Nanobody design against a phosphopantetheine-protein transferase

The site on this phosphopantetheine-protein transferase from Eubacteriales posed a mixed chemical problem. Its strands and loops placed valine, isoleucine and proline beside charged side chains and exposed backbone, so a binder had to cover nonpolar surface while leaving polar groups with hydrogen-bonding partners. All structures and binding outcomes described here came from computation, not from experiment.

Target sequence: MIKIYVEEFDLAEGENKHEREHQEGELLLRKGLKEDYGIEYGDGIPVPVLKGRHGKPQLKDYPHIYHNISHTEGLAACALGDVPVGIDVELIRPFSEKIIRKVMSDQEKEQYGKLKGEERTAFFFKIWTLKESYVKAAGWGITIPLTDFSFHLEPVGVTCSVPGVQVVQYCVKKRYILSICSFEQTEITISV

Starting nanobody sequence: QVQLQESGGGLVQAGGSLRLSCAASAATSRFLQYGWYRQAPGKERAAAAAASIDGYIYAADSVKGRFTISRDNAKNTVYLQMNSLKPEDTAVYYCAAQRQAGPGKVYWGQGTQVTVSS

The two are predicted to dock like this:
């Protein structure tokens, strides 16, 4: 079972963006630990984590509770579950096309090339967040090179050319793309 | 287990209208994405119209301006209003949905036949 917590937020004038995004992610992790597992940490006490070799934090006190946090300007998300999970969120914005050669398969590049304007930009972030969620879900595991497999975007749902890759994707307020990846066929609940 | 059931199909004259309905079984979770796919004789199943929970709308070029997708969250039901029907719209129409809570897969209905006569 995997539960997803999402929170929109506004930056106050003069507020540090990076610190606020980190704070919102921590709040979602605390909320999920309390609601799903009955685990509470005192106010002002950070949730203890161990940093992995790939930079993915793991809960120090609860090694069988998997989590992943992602944030972008104005949105934070946290995944919690009994199985490894990856989550990635992005604000749809201008981006450098140089990254495409490292991320997209030939099939995905072909689809990208047929699009223009806002649809083209949205397609990039749809693929990007799917690939990032996949990498995060794998954590310490072996991953297929990103250009060697494809996500197929449909008006309803997303499929992957690699068997056993479970993904869920949706847009928030037509501004954000959120992608979740797991390698287990398990229940995913999104608190929206 | 969620099951999707289509209704509202049938035979209609060209220029006519039909409204398809897709009801979810006893499951109560909302749909993240939902839509209607169709499979014409001798063709692959393709999306006709779809929507997301945040209000994004997709419509295939062949149906833009003629087909309208909507939903009723209280009834857990998705609708497709089809106007100005053409013989080329003849197909089996399938409801498809991805749920807010569930195993992350797309659920499919059994299909309903729409036949548009000249």
């Amino acid at each position: 079972m995997i539960k997803i917590y999402v929170e929109e937020f506004d930056l106050a004038e003069g507020e540090n963006k990076h610190e606020r995004e980190h704070q919102e992610g921590e709040l979602l992790l605390r909320k999920g630990l309390k609601e799903d597992y009955g685990i509470e940490y005192g106010d002002g006490i950070p949730v203890p984590v161990l940093k992995g070799r790939h930079g993915k934090p793991q809960l120090k006190d609860y090694p069988h509770i998997y989590h992943n946090i992602s944030h972008t300007e104005g949105l934070a998300a946290c995944a919690l579950g009994d199985v490894p999970v990856g989550i990635d969120v992005e604000l749809i914005r201008p981006f450098s096309e140089k990254i495409i050669r490292k991320v997209m398969s030939d099939q995905e590049k072909e689809q990208y090339g047929k699009l223009k304007g806002e649809e083209r930009t949205a397609f990039f972030f749809k693929i990007w967040t799917l690939k990032e969620s996949y990498v995060k879900a794998a954590g310490w595991g072996i991953t297929i090179p990103l250009t060697d497999f494809s996500f197929h975007l449909e008006p309803v749902g997303v499929t992957c050319s690699v068997p056993g890759v479970q993904v869920v994707q949706y847009c928030v307020k037509k501004r954000y793309i959120l992608s979740i990846c797991s390698f287990e066929q398990t229940e995913i609940t999104i608190s929206v | 287990q969620v099951q999707l059931q289509e209704s509202g199909g049938g035979l209609v004259q060209a220029g006519g209208s039909l409204r398809l309905s897709c009801a979810a079984s006893a499951a109560t979770s909302r749909f993240l994405q939902y839509g209607w796919y169709r499979q014409a004789p001798g063709k692959e199943r393709a999306a006709a119209a779809a929507a997301s929970i945040d209000g994004y709308i997709y419509a295939a070029d062949s149906v833009k301006g003629r087909f309208t997708i909507s939903r009723d969250n209280a009834k857990n039901t998705v609708y497709l209003q089809m106007n100005s029907l053409k013989p080329e719209d003849t197909a089996v129409y399938y409801c498809a949905a991805q749920r807010q809570a569930g195993p992350g897969k797309v659920y499919w209905g059994q299909g309903t036949q729409v036949t548009v006569s000249s």

Numbering is sequential along each chain and follows no antibody scheme. The binder had 118 residues, and every target residue cited has a higher number.

In the starting model, the binder's framework and CDR loops gathered around the target loop from Glu154 to Gly157. CDR2 also reached target Cys171, while CDR3 ran along target Glu187 to Ile190. Each candidate was made from the parent, the best design at that point.

1. V106Y, in CDR3, was predicted to be severely damaging. The parent's Val106 rested against target Val156, whereas the mutant had no reliable placement on the target. Binder Gln33, Tyr37 and Ala96 already surrounded that same target valine, so there was probably too little room for an aromatic ring. The starting design remained the parent.

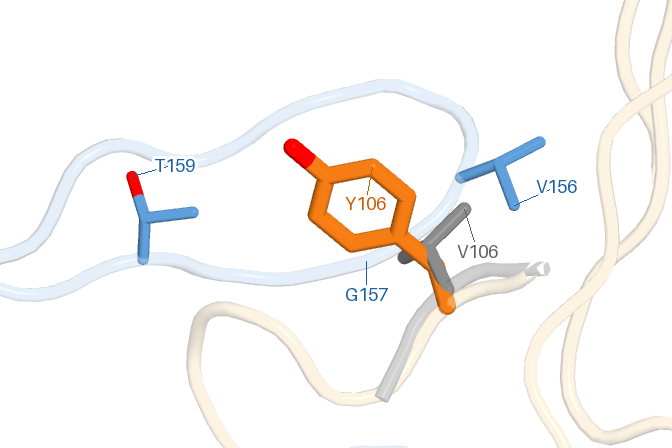
V106Y is overlaid on the parent's pose near target Val156, Gly157 and Thr159, with the old side chain gray, the new one orange and target residues blue. Dashes in these pictures mark polar contacts in a single prediction; some don't hold up in repeat predictions, and the text doesn't count them.

2. Y58L/G102S changed CDR2 and CDR3 together, and the predicted damage was large. Binder Tyr58 had covered target Pro155, and the Gly102 backbone had hydrogen-bonded to target Glu187 and Ile188. No dependable complex emerged for this candidate. Losing a flat ring against proline or losing glycine's flexibility could each explain that, but the effects were not separated.

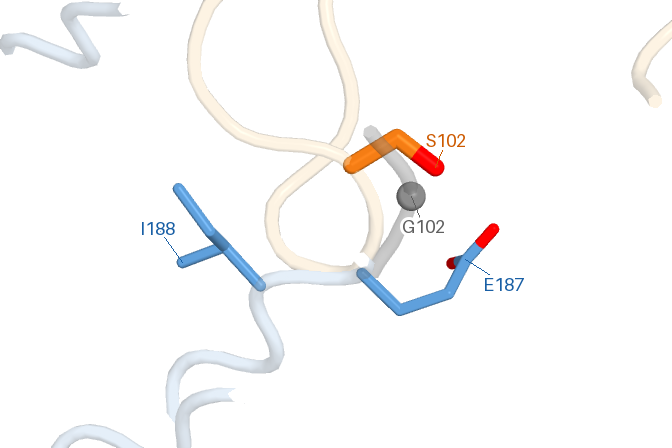
G102S is superimposed on the parent's pose beside target Glu187 and Ile188.

3. Q33D/V106T, in CDR1 and CDR3, was predicted to be highly damaging. Both original side chains contacted target Val156, and Gln33 also hydrogen-bonded to the backbone of target Gly157. The mutant's position was uncertain. Aspartate is shorter than glutamine and lacks its amide donor, while threonine adds a hydroxyl to a nonpolar contact, so either mutation may have suited this loop poorly.

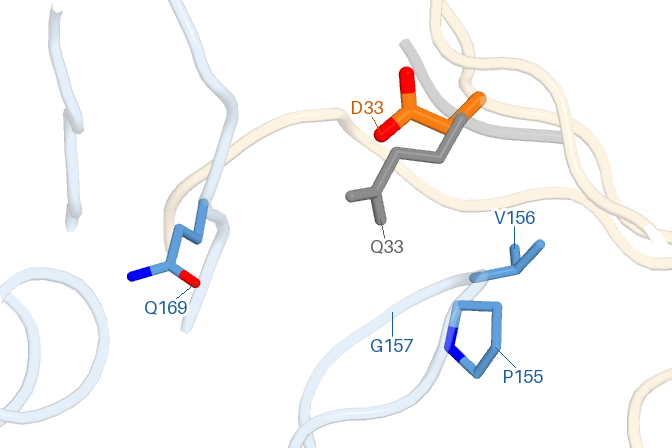
Q33D is shown on the parent's pose with target Pro155, Val156, Gly157 and Gln169.

4. For D54Y in CDR2, the prediction was severely damaging. Binder Asp54 had sat against target Cys171, and with tyrosine the model found no convincing arrangement. The ring may have been too bulky, or the negative charge may have been useful near target Lys173 and Lys174.

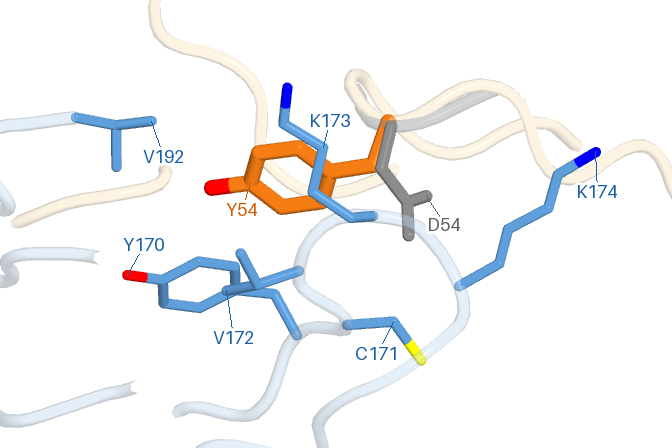
D54Y is laid over the parent's pose near target Tyr170 through Lys174 and Val192.

5. G102D, in CDR3, was predicted to be damaging. Glycine's backbone hydrogen bonds to target Glu187 and Ile188 disappeared, and aspartate only grazed Ile188. Nearby, binder Gln100 lost a hydrogen bond to the target Ile190 backbone and Ala101 left target Thr189. New contacts from binder Asp54 to target Val172 and Lys173, and from Pro103 to target Val168, did not compensate. A side chain here probably disturbed the loop's alignment with the strand.

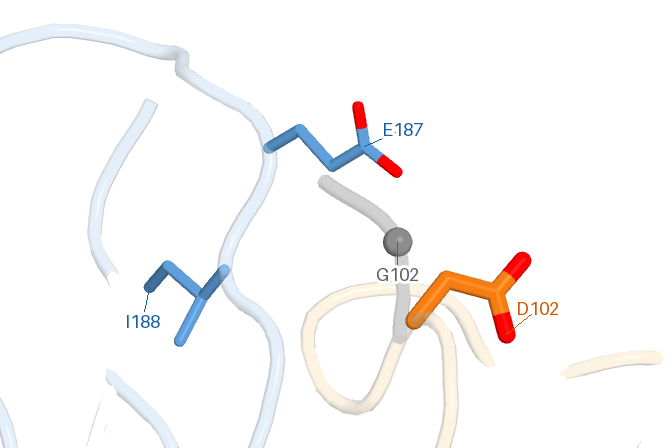
G102D is shown beside target Glu187 and Ile188.

6. The CDR3 mutation Q100R was predicted to be tolerated, with essentially no change. Arginine preserved glutamine's hydrogen bonding and packing with target Ile190 and also reached target Val192. The extra contact brought no evident benefit, suggesting that the interactions common to these long polar residues mattered more. The parent kept Gln100.

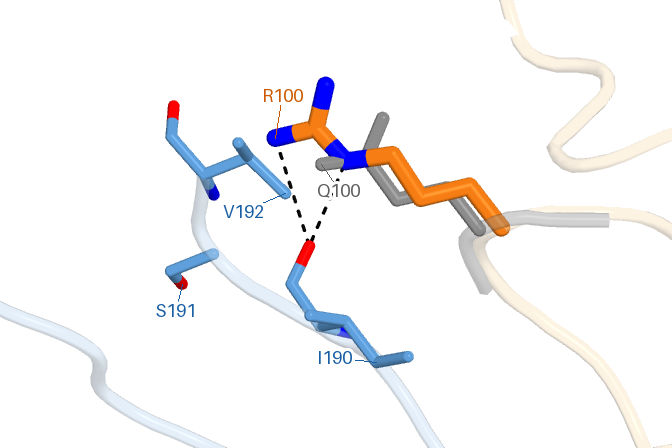
Q100R appears with target Ile190, Ser191 and Val192.

7. Y56R, in CDR2, came out as strongly damaging in the prediction. Binder Tyr56 had only brushed target Lys174, yet the mutant could not be placed reliably. That faint contact explained little, although bringing a positive charge toward a lysine may have been unfavorable.

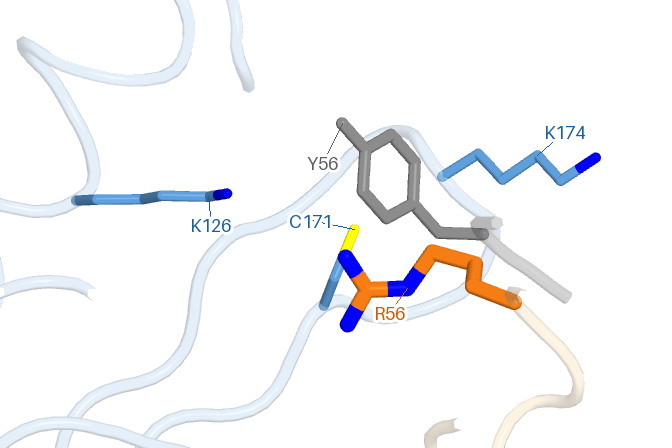
Y56R is drawn with target Lys126, Cys171 and Lys174.

8. Q33L, in CDR1, was predicted to be severely damaging. Glutamine had combined packing against target Val156 with a hydrogen bond to the Gly157 backbone, and leucine gave no trustworthy pose. Leucine is roughly similar in size but has no polar tip, which suggested that hydrophobic contact alone was insufficient here.

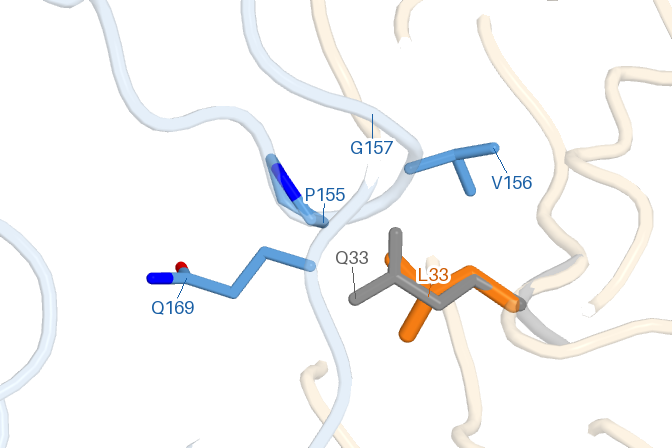
Q33L is overlaid on the parent's pose among target Pro155, Val156, Gly157 and Gln169.

9. D54F/G55Y put adjacent aromatic rings into CDR2 and was predicted to be very damaging. In the parent, Asp54 lay against target Cys171 and Gly55 just reached target Lys174. The candidate had no well-defined binding mode. Crowding was plausible and consistent with D54Y, but neither mutation was tested alone.

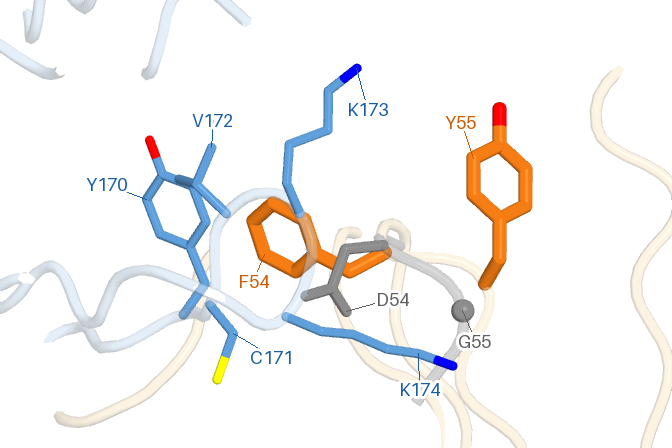
D54F/G55Y is superimposed on the parent's pose beside target Tyr170 through Lys174.

10. T28V/R99T, in CDR1 and CDR3, was predicted to be advantageous. Neither position held a consistent contact with the target before or after, and binder Gln100 lost a hydrogen bond to the target Ile190 backbone. The contacts therefore did not explain the gain. Altered loop preferences or the removal of a positive charge might have contributed, with no way to credit either mutation. This candidate became the parent.

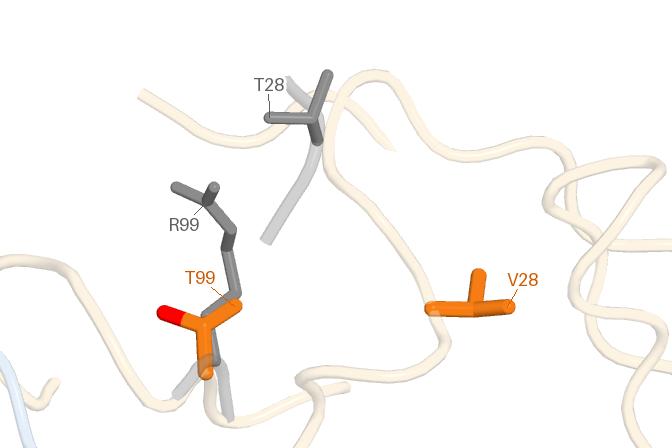
T28V/R99T is shown with the old binder laid onto the new pose and no target residue close enough to draw.

11. G104T/K105I, in CDR3, was predicted to be heavily damaging relative to the new parent. Binder Gly104 had skimmed target Gln166, Val167 and Val168. Threonine hydrogen-bonded to Gln166 and packed against Val168 and Ile188, while position 105 had no lasting contact in either form. However, the pose shifted and binder Gly102 lost its backbone pairing with target Ile188. The local gains seemed to come at the expense of the loop's overall fit.

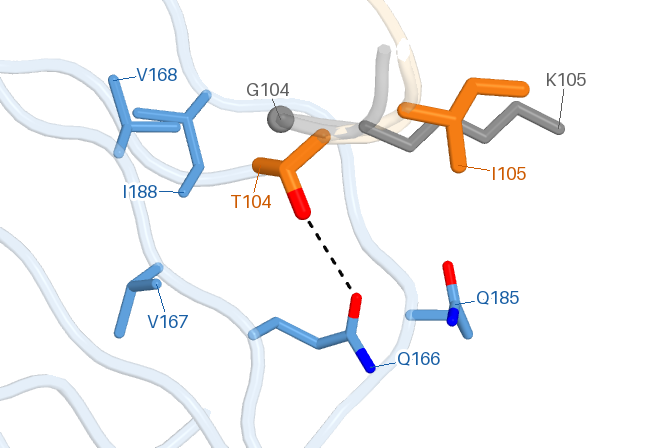
G104T/K105I appears with target Gln166, Val167, Val168, Gln185 and Ile188.

12. With G102N in CDR3, the predicted effect was damaging. Glycine's backbone hydrogen bond to target Ile188 gave way to glancing contact with Glu187 and Ile188, although binder Pro103 gained packing against target Val168, Thr189 and Ile190. Because neutral asparagine fared much as aspartate had, charge repulsion alone was an unlikely explanation. A need for glycine's small size or backbone freedom fitted both results.

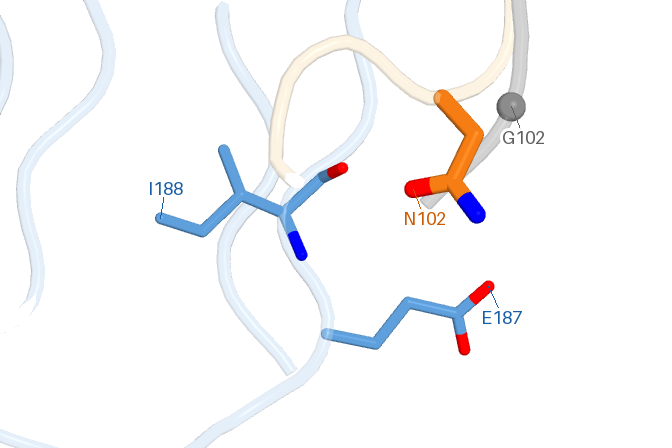
G102N is shown near target Glu187 and Ile188, with the old binder laid onto the new pose.

13. Q33W, in CDR1, was predicted to be severely damaging. The parent's contacts with target Val156 and the Gly157 backbone had no counterpart, since the mutant lacked a credible pose. Tryptophan can donate a hydrogen bond, but its large, rigid ring probably could not reproduce the geometry of glutamine's slender amide.

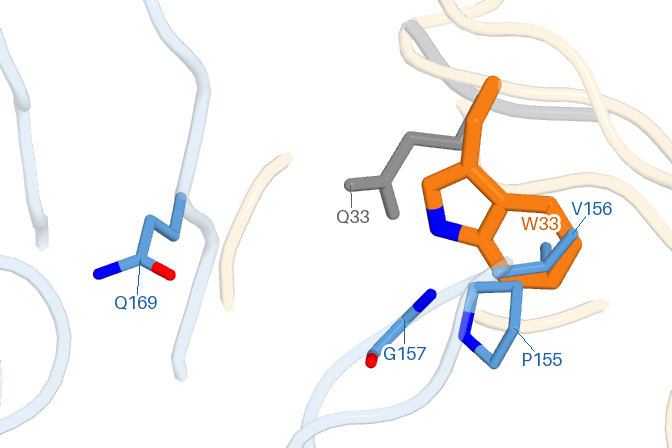
Q33W is laid over the parent's pose with target Pro155, Val156, Gly157 and Gln169.

14. The prediction for Y56H, in CDR2, was advantageous. Tyrosine had lightly touched target Glu119 in this parent, and histidine made similarly faint contact with target Lys174. The clearer changes lay elsewhere: binder Asp54 gained a hydrogen bond to the target Lys174 backbone, as did binder Gln33 to the target Gln169 backbone. A smaller, mostly neutral ring may have let the binder settle in a way that long, charged arginine had not. Y56H joined T28V/R99T in the parent.

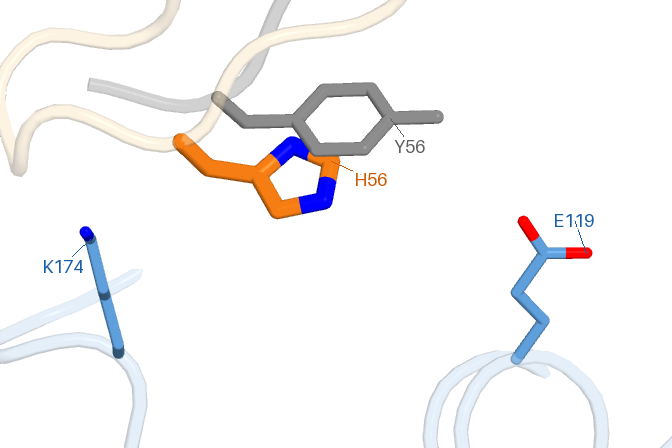
Y56H is drawn with target Glu119 and Lys174.

15. D54N/Y58D, both in CDR2, was predicted to be highly damaging. Binder Asp54 had packed against target Cys171, Val172 and Lys174 and hydrogen-bonded to the Lys174 backbone, while Tyr58 covered target Pro155. The mutant could not be positioned with confidence. It removed a negative charge near lysine and replaced a ring on proline with a carboxylate, and either change could have been responsible.

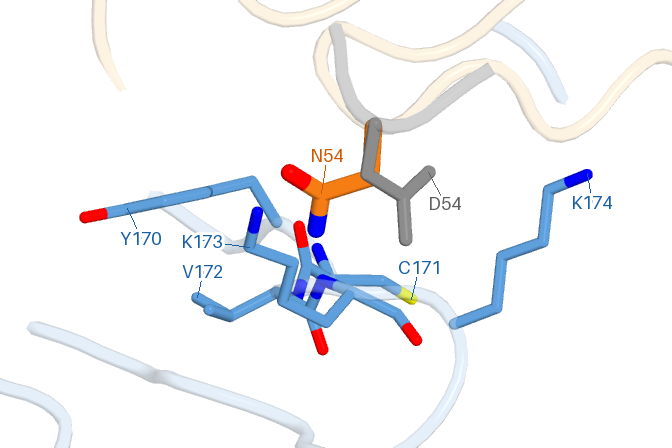
D54N is overlaid on the parent's pose near target Tyr170 through Lys174.

16. P103L, in CDR3, was predicted to be advantageous. Proline had made only marginal contact with target Gln166 and Thr186. Leucine nestled among target Gln166, Val167, Val168, Ile180, Ser182, Thr186 and Ile188, and its backbone hydrogen-bonded to that of Thr186. Binder Gln98 also gained contact with target Val168, although Gln33 lost its bond to target Gln169. Leucine probably filled a largely nonpolar recess beyond proline's reach, and it also restored a backbone NH. The mutation was carried forward.

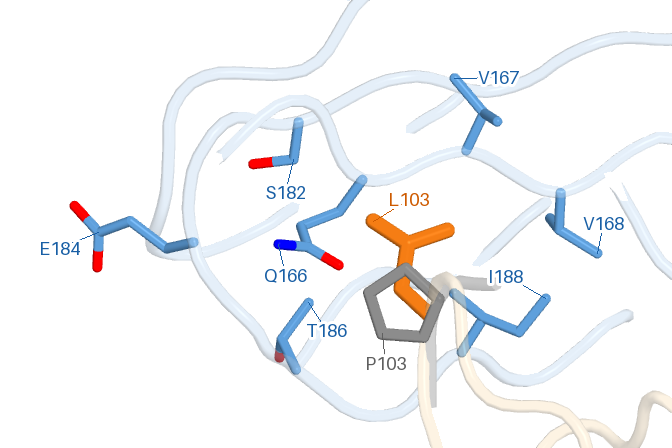
P103L is shown among target Gln166, Val167, Val168, Ser182, Glu184, Thr186 and Ile188.

17. A101S, in CDR3, was tolerated in the prediction, with a neutral effect. Alanine and serine alike only skirted target Glu187. The added hydroxyl apparently found no useful partner, and the parent retained alanine.

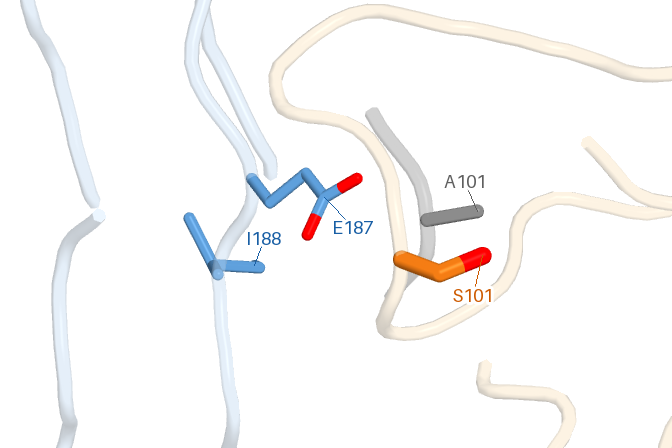
A101S appears beside target Glu187 and Ile188.

18. G102N, now next to Leu103 in CDR3, was predicted to be severely damaging. Glycine had scarcely contacted target Thr186, whereas asparagine packed against target Glu187 and hydrogen-bonded to the Ile188 backbone. Binder Leu103 gained backbone pairing with target Ile188 and contact with Ile190, but left Gln166. Binder Leu32 also lost target Ile190, and Gln98 lost target Val168. The new interactions seemed to draw CDR3 into a poorer alignment, so glycine stayed.

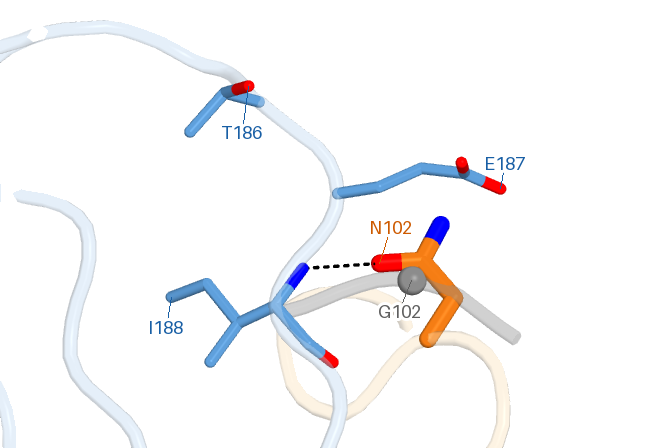
G102N is drawn with target Thr186, Glu187 and Ile188, with the old binder laid onto the new pose.

The best design overall was candidate 16, which carried T28V/Y56H/R99T/P103L. It was predicted to be far better than the starting nanobody, and its interface was modelled with confidence.

Final sequence: QVQLQESGGGLVQAGGSLRLSCAASAAVSRFLQYGWYRQAPGKERAAAAAASIDGHIYAADSVKGRFTISRDNAKNTVYLQMNSLKPEDTAVYYCAAQTQAGLGKVYWGQGTQVTVSS

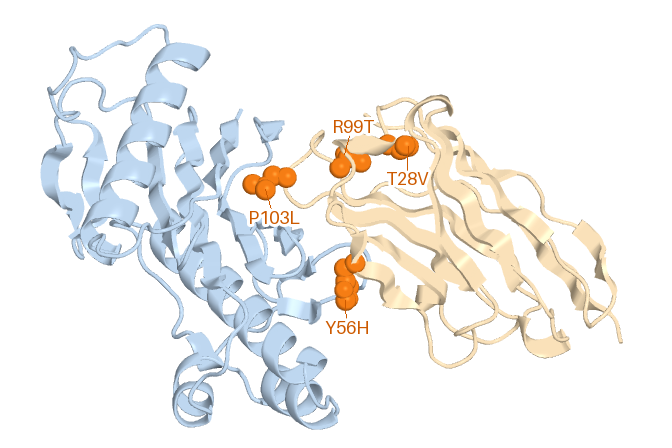
The whole final complex shows the target in pale blue and the binder in pale orange, with side chains that differ from the start as orange spheres.

At the target's Glu154 to Gly157 loop, the predictions favored keeping a close fit. Binder Gln33 supplied an amide that reached the backbone, Val106 a compact nonpolar contact with target Val156, and Tyr58 a ring against target Pro155, although Tyr58 was only changed in pairs. Framework Tyr37, Ala47 and Ala50 completed this patch but were not varied.

Along the target strands, the predictions favored an aliphatic side chain, leucine, at binder position 103, with glycine before it and probably after it. In the final model, binder Gln100, Leu103 and Gly104 paired with the backbones of target Ile188, Thr186 and Val167, respectively, while binder Leu32 covered target Val168, Tyr170 and Ile190. Near target Cys171 to Lys174, the preferred binder residues were a small acidic Asp54 and a compact His56. Val28 and Thr99 were favored as a pair, for unclear reasons, and position 100 accepted arginine and position 101 serine.

The predictions argued against replacing Gln33 or Gly102, placing aromatic bulk at binder positions 54 or 106, or putting arginine at 56. They also disfavored added contacts that came at the cost of CDR3's alignment along the target strands.